# Nanobody edits against a phage tail terminator protein

The binder covers a helix near the N-terminus of the target, together with a neighbouring β-strand and the loop that follows it. This surface combines charged and polar side chains, a small hydrophobic patch and an exposed stretch of backbone. The target is a phage tail terminator family protein from Lactobacillus delbrueckii, possibly a single domain of it, and the binder is a nanobody (VHH). All structures here are computer models, and every effect on binding is predicted from them rather than measured.

Target sequence: MMDRDTIEEIAQVLQQIFGEDTVIYAENQPNGFKEPSFYVRNTYTNADYELAGYQFIKQNFQVIYFASEENANEQLVDVSNKLLAGFQYVGQDLALGKTCTADSTERTLDLQFFLQRRYATEEDDSEKMKGLDYNGRTK

Starting binder sequence: QVQLVESGGGLVRTGGSLRLSCAASGSGFSFHTMKWYRQAPGLQREWIATIGRDGYKLYASSVEGRFTGSRENEETVYLYLNNLEPEDTAVYYCEVTTEDGDLSYWGQGTQVTVSS

Folding the sequences together gives this model.
Amino acid sequence: MMDRDTIEEIAQVLQQIFGEDTVIYAENQPNGFKEPSFYVRNTYTNADYELAGYQFIKQNFQVIYFASEENANEQLVDVSNKLLAGFQYVGQDLALGKTCTADSTERTLDLQFFLQRRYATEEDDSEKMKGLDYNGRTK
Amino acid sequence: QVQLVESGGGLVRTGGSLRLSCAASGSGFSFHTMKWYRQAPGLQREWIATIGRDGYKLYASSVEGRFTGSRENEETVYLYLNNLEPEDTAVYYCEVTTEDGDLSYWGQGTQVTVSS
Repeated sequence: MMDRDTIEEIAQVLQQIFGEDTVIYAENQPNGFKEPSFYVRNTYTNADYELAGYQFIKQNFQVIYFASEENANEQLVDVSNKLLAGFQYVGQDLALGKTCTADSTERTLDLQFFLQRRYATEEDDSEKMKGLDYNGRTK
Repeated sequence: QVQLVESGGGLVRTGGSLRLSCAASGSGFSFHTMKWYRQAPGLQREWIATIGRDGYKLYASSVEGRFTGSRENEETVYLYLNNLEPEDTAVYYCEVTTEDGDLSYWGQGTQVTVSS
């Protein structure tokens, strides 16, 4: 739920880098995507309590590019370079730990990264979690 | 006051195509994000696509590349439904978020029925 708003922010960054005709998919991992396209998902979310009234959240994301058949390896190299250079912020959060892995057999480029953020616990007016408005989200 | 009208639904055979339209209107409003949802009988409303004012597009993986969204202007979006299957039978809804982001509005929906 919080993931949807962040995934929409990731899509905005991808369009800024690759242009308005960029095709981006989310949610379930299906078969039969259009090519070329991106697939975006949240892979892990970790949270711990803090005694100082803040909770830390680390969100891990995967962005997979599916290349079309023509000149696929050139596409993978180009997409990798553009992602490593241009994929810096998701909203106000810095994209950390960026790693790109190409698979020329599957014609995919797999970018993994994480966002790190904290929020106040329920005793603080700033405890509201972002991105929980869809499908059971809070305001 | 904002009005949102979906149109373009109907009865179509398996494998067919439809174009849905969503038009928002309201004096004094600027429309930001427009989204498509659907709801089949007895199921929860399912998000399908988001089309931002700046042109980004995001699709649910469940439609497997068969649906394409486009935006003509700030007030109008389309959803192209291709290779329709009976499982796509649902009421399709549009949602628009106004510029301030605090309010969203829904249309009454348009029925899509896919026969075998």

Residues are numbered sequentially along each chain, not by an antibody numbering scheme. In the starting model, binder Lys35 in CDR1 forms a salt bridge with target Glu8, and binder Thr50 hydrogen-bonds to the same glutamate. Tyr56 and Leu58, in CDR2, lie against the target helix, while the backbone of binder Tyr59 pairs with the target strand at Ile24 and Ala26. Framework residues Trp47, Ser61 and Thr68 extend the contact onto the loop. Each candidate is made from the best design so far and compared with it.

## CDR2 across the helix and strand

The first candidate combines F29L, Y56T and L58I, and its predicted binding falls below that of the starting design. Binder Phe29, in CDR1, has no stable contact with the target. Tyr56 rests on target Ala11, Gln12 and Gln15, and Leu58 on target Ile7, Glu8, Ile24 and Ala26. The candidate has no reliable bound model, so its new contacts are unknown and the loss cannot be assigned to one edit.

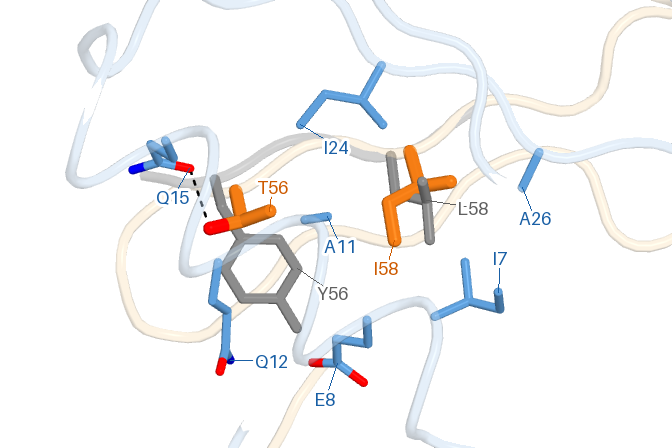
L58I and Y56T are shown by target Ile7, Ala11, Gln15 and Ile24, with old side chains in gray, new ones in orange and target residues in blue. Dashes in these pictures mark polar contacts in a single prediction; a bond that most other predictions lack is treated as absent in the text.

Together, D54E, G55V and Y56F seem to hurt predicted binding. All three lie in the CDR2 turn beside target Gln15, to which Asp54 and Tyr56 make backbone hydrogen bonds and which Gly55 only grazes. Changing these side chains could reshape the turn, but the candidate's placement is too uncertain to confirm this.

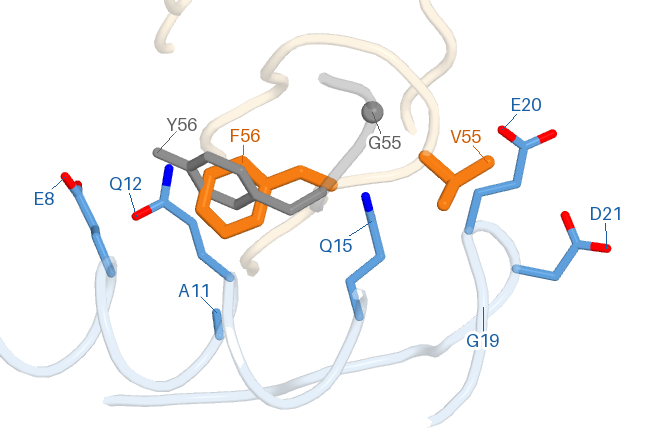
Y56F and G55V are overlaid on the earlier design's pose, near target Ala11, Gln12, Gln15 and Glu20.

Bearing G55R, Y56L and L58R, the binder is expected to bind less strongly. No dependable pose emerges. One plausible cost is the charged arginine at position 58, where leucine sits against the nonpolar side chains of target Ile7, Ile24 and Ala26, although the other edits may contribute.

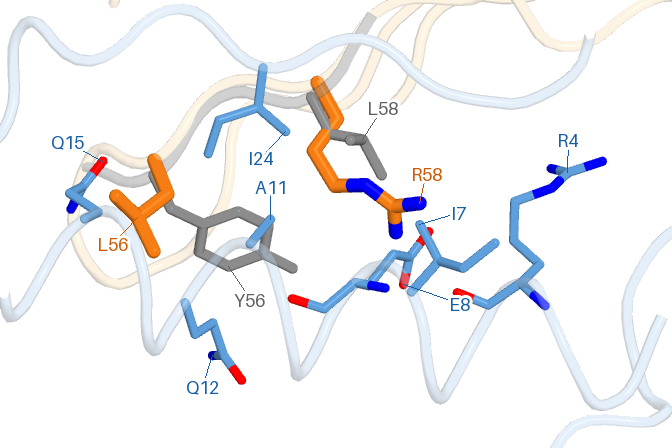
L58R and Y56L are superimposed on the earlier pose, beside target Ile7, Glu8, Ala11 and Ile24.

In the candidate with T33G, G55S and T98D, the modelled interaction is weakened. Binder Thr33 in CDR1 and Thr98 in CDR3 make no lasting contact with the target, and Gly55 is peripheral. With no trustworthy model of the new complex, the contacts do not explain the loss.

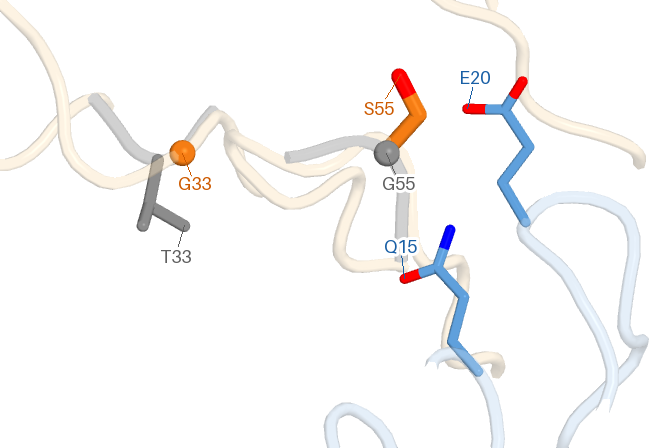
G55S and T33G are shown with target Gln15 and Glu20.

Carrying L58I alone, the binder is predicted to attach about as firmly as before. Isoleucine keeps the size and hydrophobicity of leucine while moving the branch closer to the backbone, which may be why the patch between helix and strand tolerates it. Its exact contacts remain uncertain in this candidate, and the starting design is still the best design so far.

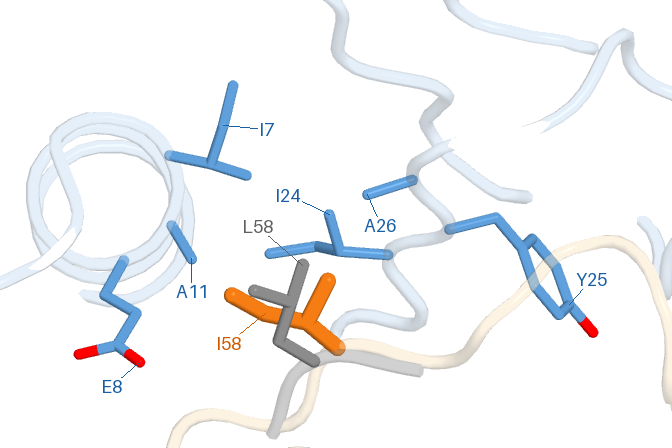
L58I is shown among target Ile7, Glu8, Ala11, Ile24 and Ala26.

## Binder position 35 and the CDR2 contacts

When K35S, Y56K and Y59V are examined together, the result is a predicted loss. Serine cannot replace the salt bridge from binder Lys35 to target Glu8. The other edits remove aromatic rings that lie on the target helix and on target Val23 and Tyr25. Any of these could matter, and the binder cannot be placed well enough to separate them.

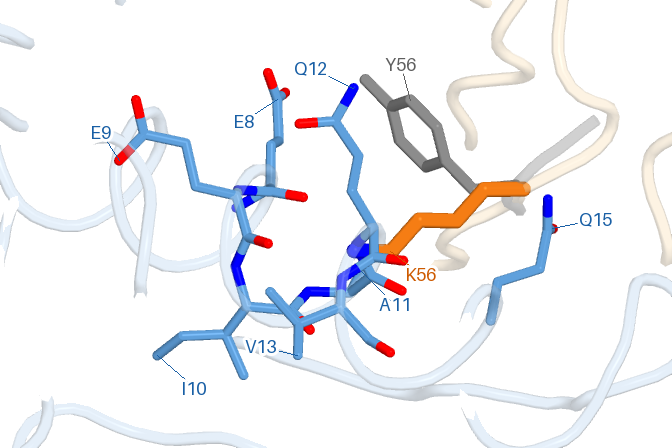
Y56K is laid onto the earlier pose, next to target Glu8, Ala11, Gln12 and Gln15.

The combination of K35R, Y56T and L58I seems to help predicted binding. Binder Arg35 forms salt bridges with both Asp5 and Glu8 of the target, whereas lysine reaches only Glu8. Arginine's longer side chain and broad guanidinium group are well suited to spanning carboxylates one helical turn apart. Thr56 keeps the packing on target Ala11 and Gln12 and the backbone hydrogen bond to Gln15, and it adds a further hydrogen bond to that glutamine. Ile58 trades target Glu8 for Ala11, making its surroundings more uniformly nonpolar, while binder Tyr59 loses contact with target Val23.

Y56T and L58I also appear in the first candidate, alongside F29L. The contrast suggests a role for Arg35, but it does not isolate that edit. All three edits are carried forward in the new best design so far.

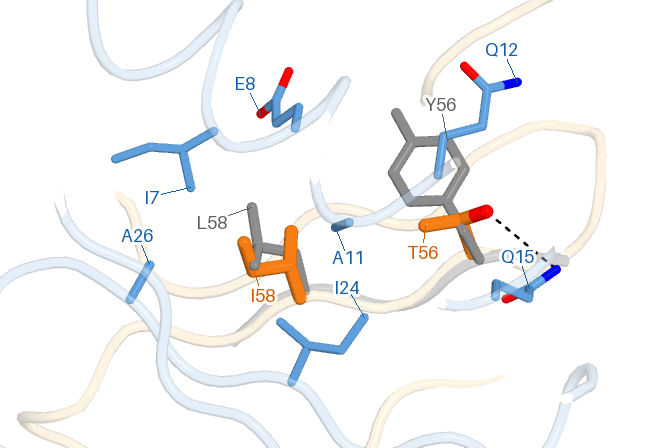
L58I and Y56T are shown against target Ile7, Ala11, Gln12, Gln15, Ile24 and Ala26.

With G55L, I58M and Y59F, the binder is expected to bind much less strongly. These edits add bulk near target Gln15, put a flexible methionine in the hydrophobic patch and remove the hydroxyl from the ring that lies on target Tyr25. The modelled complex is unreliable, and the old contacts do not account for so large a drop.

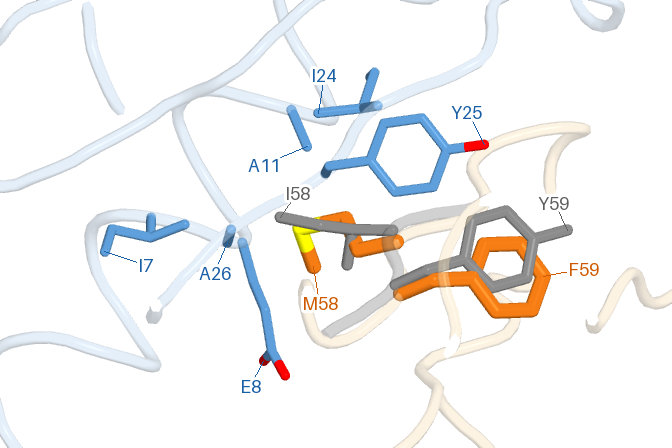
I58M and Y59F are overlaid on the earlier pose, with target Ile7, Ala11, Ile24, Tyr25 and Ala26.

In the candidate with R35K, T50H and Y59L, the computed interaction is greatly weakened. Binder Arg35 and Thr50 both engage target Glu8, and Tyr59 packs on target Tyr25. A return to lysine may give up the reach to target Asp5, and histidine may crowd the glutamate. Both explanations are tentative because no clear binding pose is found.

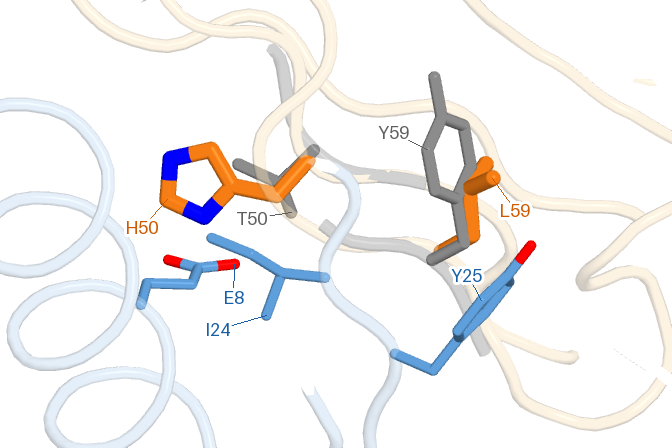
Y59L and T50H are placed on the earlier pose, near target Glu8, Ile24 and Tyr25.

## CDR1 and the acidic end of the helix

Carrying T33K, the binder is predicted to attach more firmly. Where threonine has no stable contact, binder Lys33 forms salt bridges with target Asp5 and Glu8 and also packs against Glu8. As the only edit, it can take the credit: the acidic pair appears to reward a second long, positive side chain next to Arg35. Lys33 joins the best design so far.

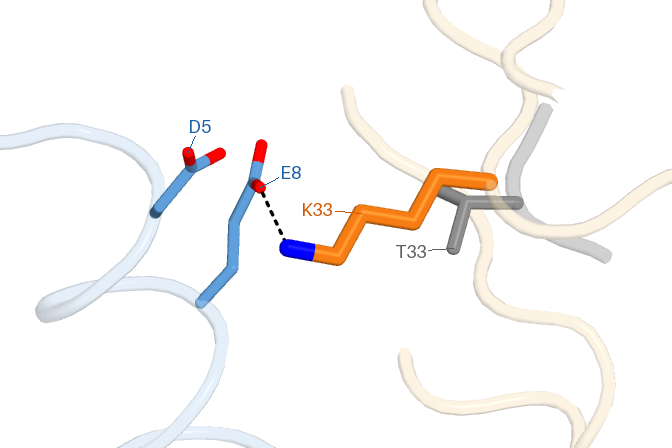
T33K is shown with target Asp5 and Glu8.

For R35K, D54S and D102G together, the prediction is a large loss relative to the best design so far. Binder Arg35 bridges target Asp5 and Glu8, Asp54 now hydrogen-bonds to target Gln12 as well as Gln15, and Asp102 in CDR3 has no regular contact. The candidate yields no credible pose. Lysine preserves the charge at position 35, so arginine's shape may matter, though shortening Asp54 is another possible cause.

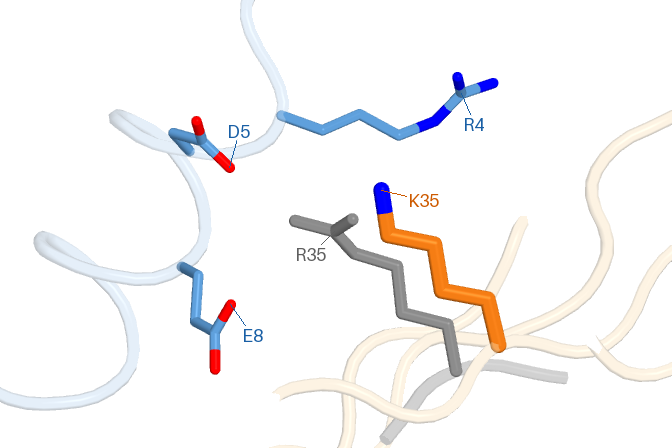
R35K is shown beside target Arg4, Asp5 and Glu8.

## The CDR2 turn and the strand edge

The edits G55F, T56L and Y59M seem to do little to predicted binding. Binder Phe55 gains packing on target Glu20 and, like binder Lys57, a backbone hydrogen bond to target Gln15. Leu56 packs on target Glu8, Ala11 and Gln12 but lacks threonine's hydrogen bonds to Gln15, and binder Asp54 loses its bond to Gln12. Met59 retains both the backbone pairing and the contact with target Tyr25. The gains and losses plausibly cancel, and the edits are not kept.

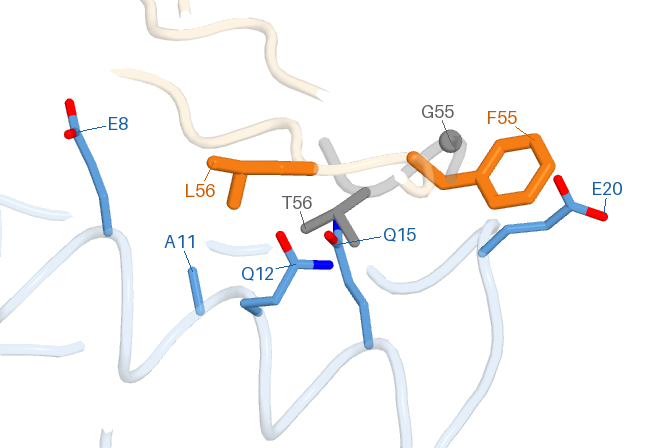
T56L and G55F are shown with target Glu8, Ala11, Gln12, Gln15 and Glu20.

Bearing Y59G, the binder is expected to bind less strongly. Glycine still makes the backbone hydrogen bonds to target Ile24 and Ala26, but the packing on Tyr25 disappears, as does a contact between binder Ser61 and target Asn28. Backbone pairing alone therefore appears insufficient for the best fit. A side chain covering Tyr25 seems to help, and the preceding methionine suggests that it need not be aromatic.

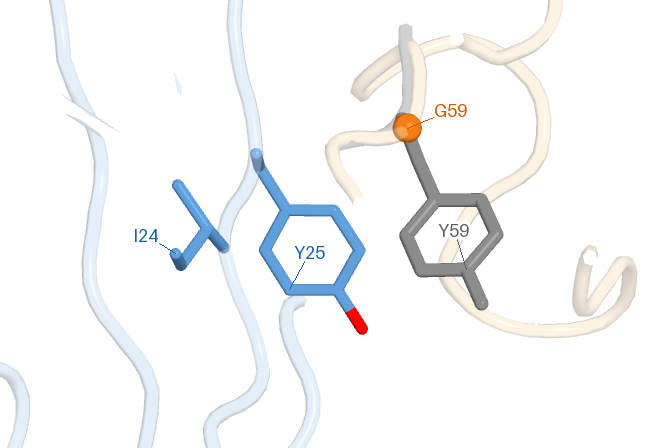
Y59G is shown next to target Ile24 and Tyr25.

## Around target Glu8 and Gln12

In the candidate with R35K, T50Y and Y59I, the predicted interaction is much weaker. Tyrosine is far larger than the binder threonine that hydrogen-bonds to target Glu8, and isoleucine replaces the ring on target Tyr25. No secure pose is available to show their effects. Each return to Lys35 accompanies a large loss, which points toward arginine, although other edits are present every time.

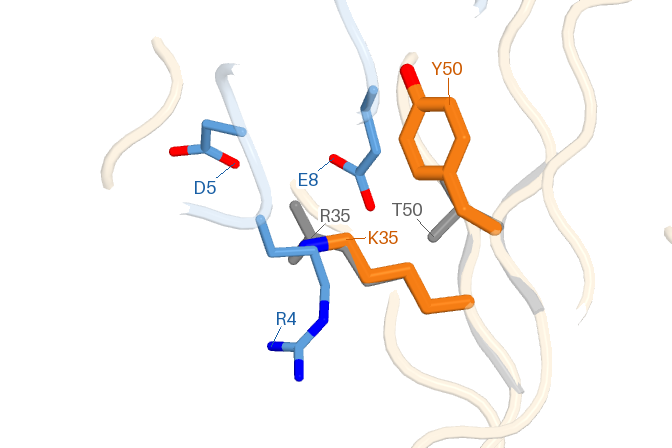
R35K and T50Y are superimposed on the earlier pose, by target Arg4, Asp5 and Glu8.

Carrying K33G, the binder is predicted to attach far less firmly. The new complex is poorly defined, but glycine can supply neither the salt bridges to target Asp5 and Glu8 nor the packing on Glu8. It may also loosen CDR1. This single edit supports the earlier inference that a positive side chain suits position 33.

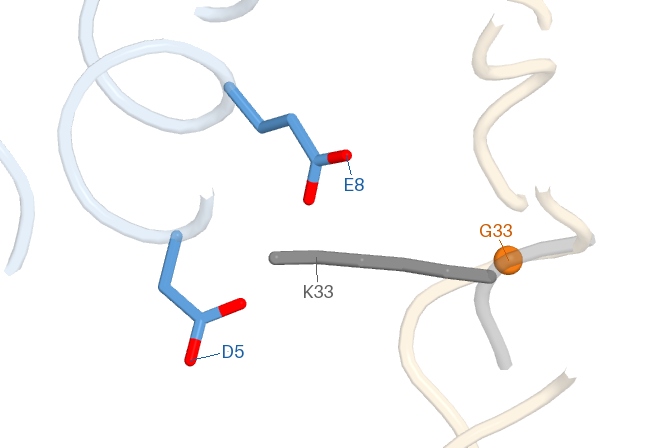
K33G is shown with target Asp5 and Glu8.

Examined on its own, G52L gives a predicted gain over the best design so far. Binder Gly52, in CDR2, has no persistent contact, whereas leucine packs against target Gln12. Binder Arg35 also gains packing on target Arg4. Leucine probably fills vacant space along the helix, where even a polar residue such as glutamine offers methylene groups to pack against. The edit is carried forward.

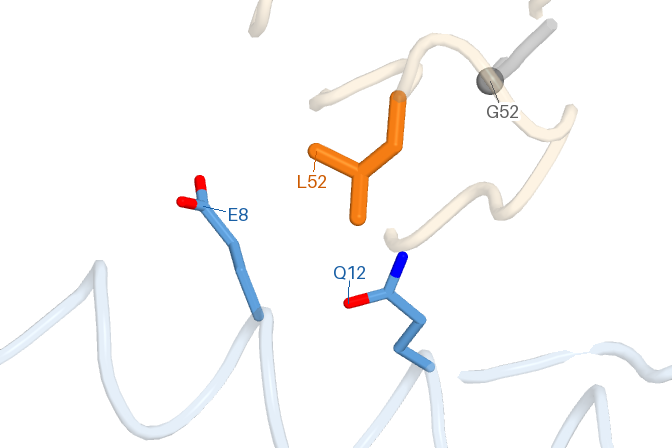
G52L is shown beside target Glu8 and Gln12.

## The hydrophobic patch and the surrounding loops

Together, K57R, I58G and D102W seem to hurt predicted binding severely. Binder Lys57 only brushes target Gln15, Glu20 and Ile24, and Asp102 makes no steady contact. Ile58, by contrast, fills the patch formed by target Ile7, Ala11, Ile24 and Ala26. Removing its side chain is the likeliest cause, but the edit is not isolated and the pose is unresolved.

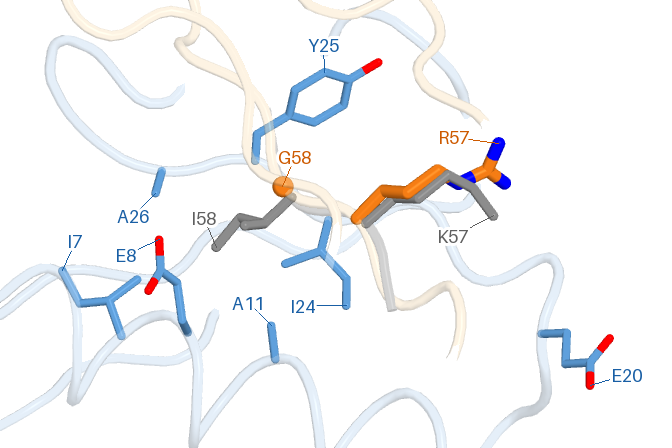
I58G and K57R are overlaid on the earlier pose, among target Ile7, Ala11, Glu20, Ile24 and Ala26.

Bearing H32K, T97V and G101T, the binder is expected to bind more strongly. Position 32 lies in CDR1 and the other two in CDR3, and none holds a stable contact with the target before or after editing. The only added contact is between binder Leu52 and target Glu8. An indirect effect on loop shape or charge is possible, but the contacts do not explain the gain. All three edits are retained.

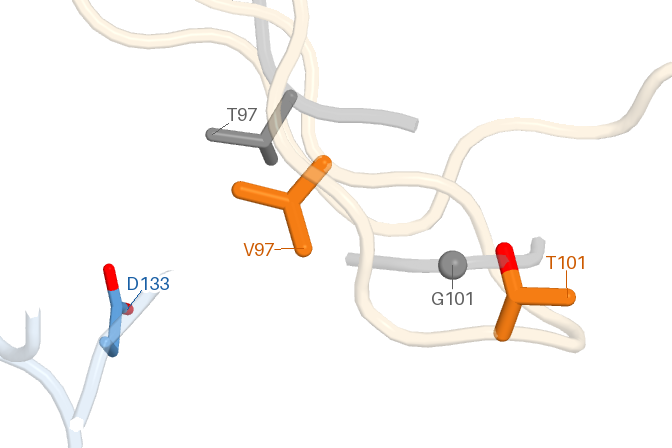
G101T and T97V are shown with target Asp133.

## The complex as a whole

This last candidate is the best design overall. It carries H32K, T33K, K35R, G52L, Y56T, L58I, T97V and G101T, has a confidently modelled interface and is predicted to bind far better than the starting design.

Final binder sequence: QVQLVESGGGLVRTGGSLRLSCAASGSGFSFKKMRWYRQAPGLQREWIATILRDGTKIYASSVEGRFTGSRENEETVYLYLNNLEPEDTAVYYCEVVTEDTDLSYWGQGTQVTVSS

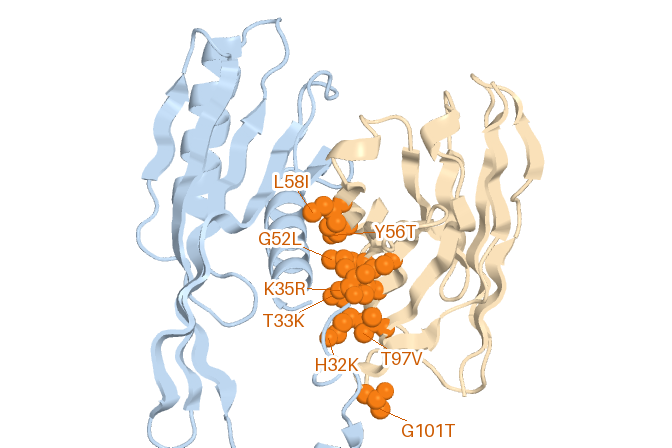
The whole final complex is shown with the target in pale blue, the binder in pale orange and the side chains that differ from the start as orange spheres.

## What the target wants from a binder

The predictions favor long, positive side chains facing target Asp5 and Glu8. Lysine at binder position 33 has the most direct support, and arginine appears preferable to lysine at 35. Small, polar Thr50 completes the contacts around Glu8. Along the helix, the models favor leucine at 52 against target Gln12, with Asp54 and Thr56 hydrogen-bonding to the glutamines, although this turn tolerates at least one more hydrophobic arrangement.

Between helix and strand, the predictions favor a branched hydrophobic residue at binder position 58, either isoleucine or leucine. Position 59 does best when its backbone pairs with target Ile24 and Ala26 and its side chain covers Tyr25. Framework Trp47 packs on target Arg4, Ala26 and Glu27, and Ser61 continues the backbone pairing, but neither is tested by an edit.

The clearest predicted costs come from glycine at 33 or 59. On weaker evidence from combined edits, the predictions also argue against serine at 35, a bulky ring at 50, and glycine or arginine at 58.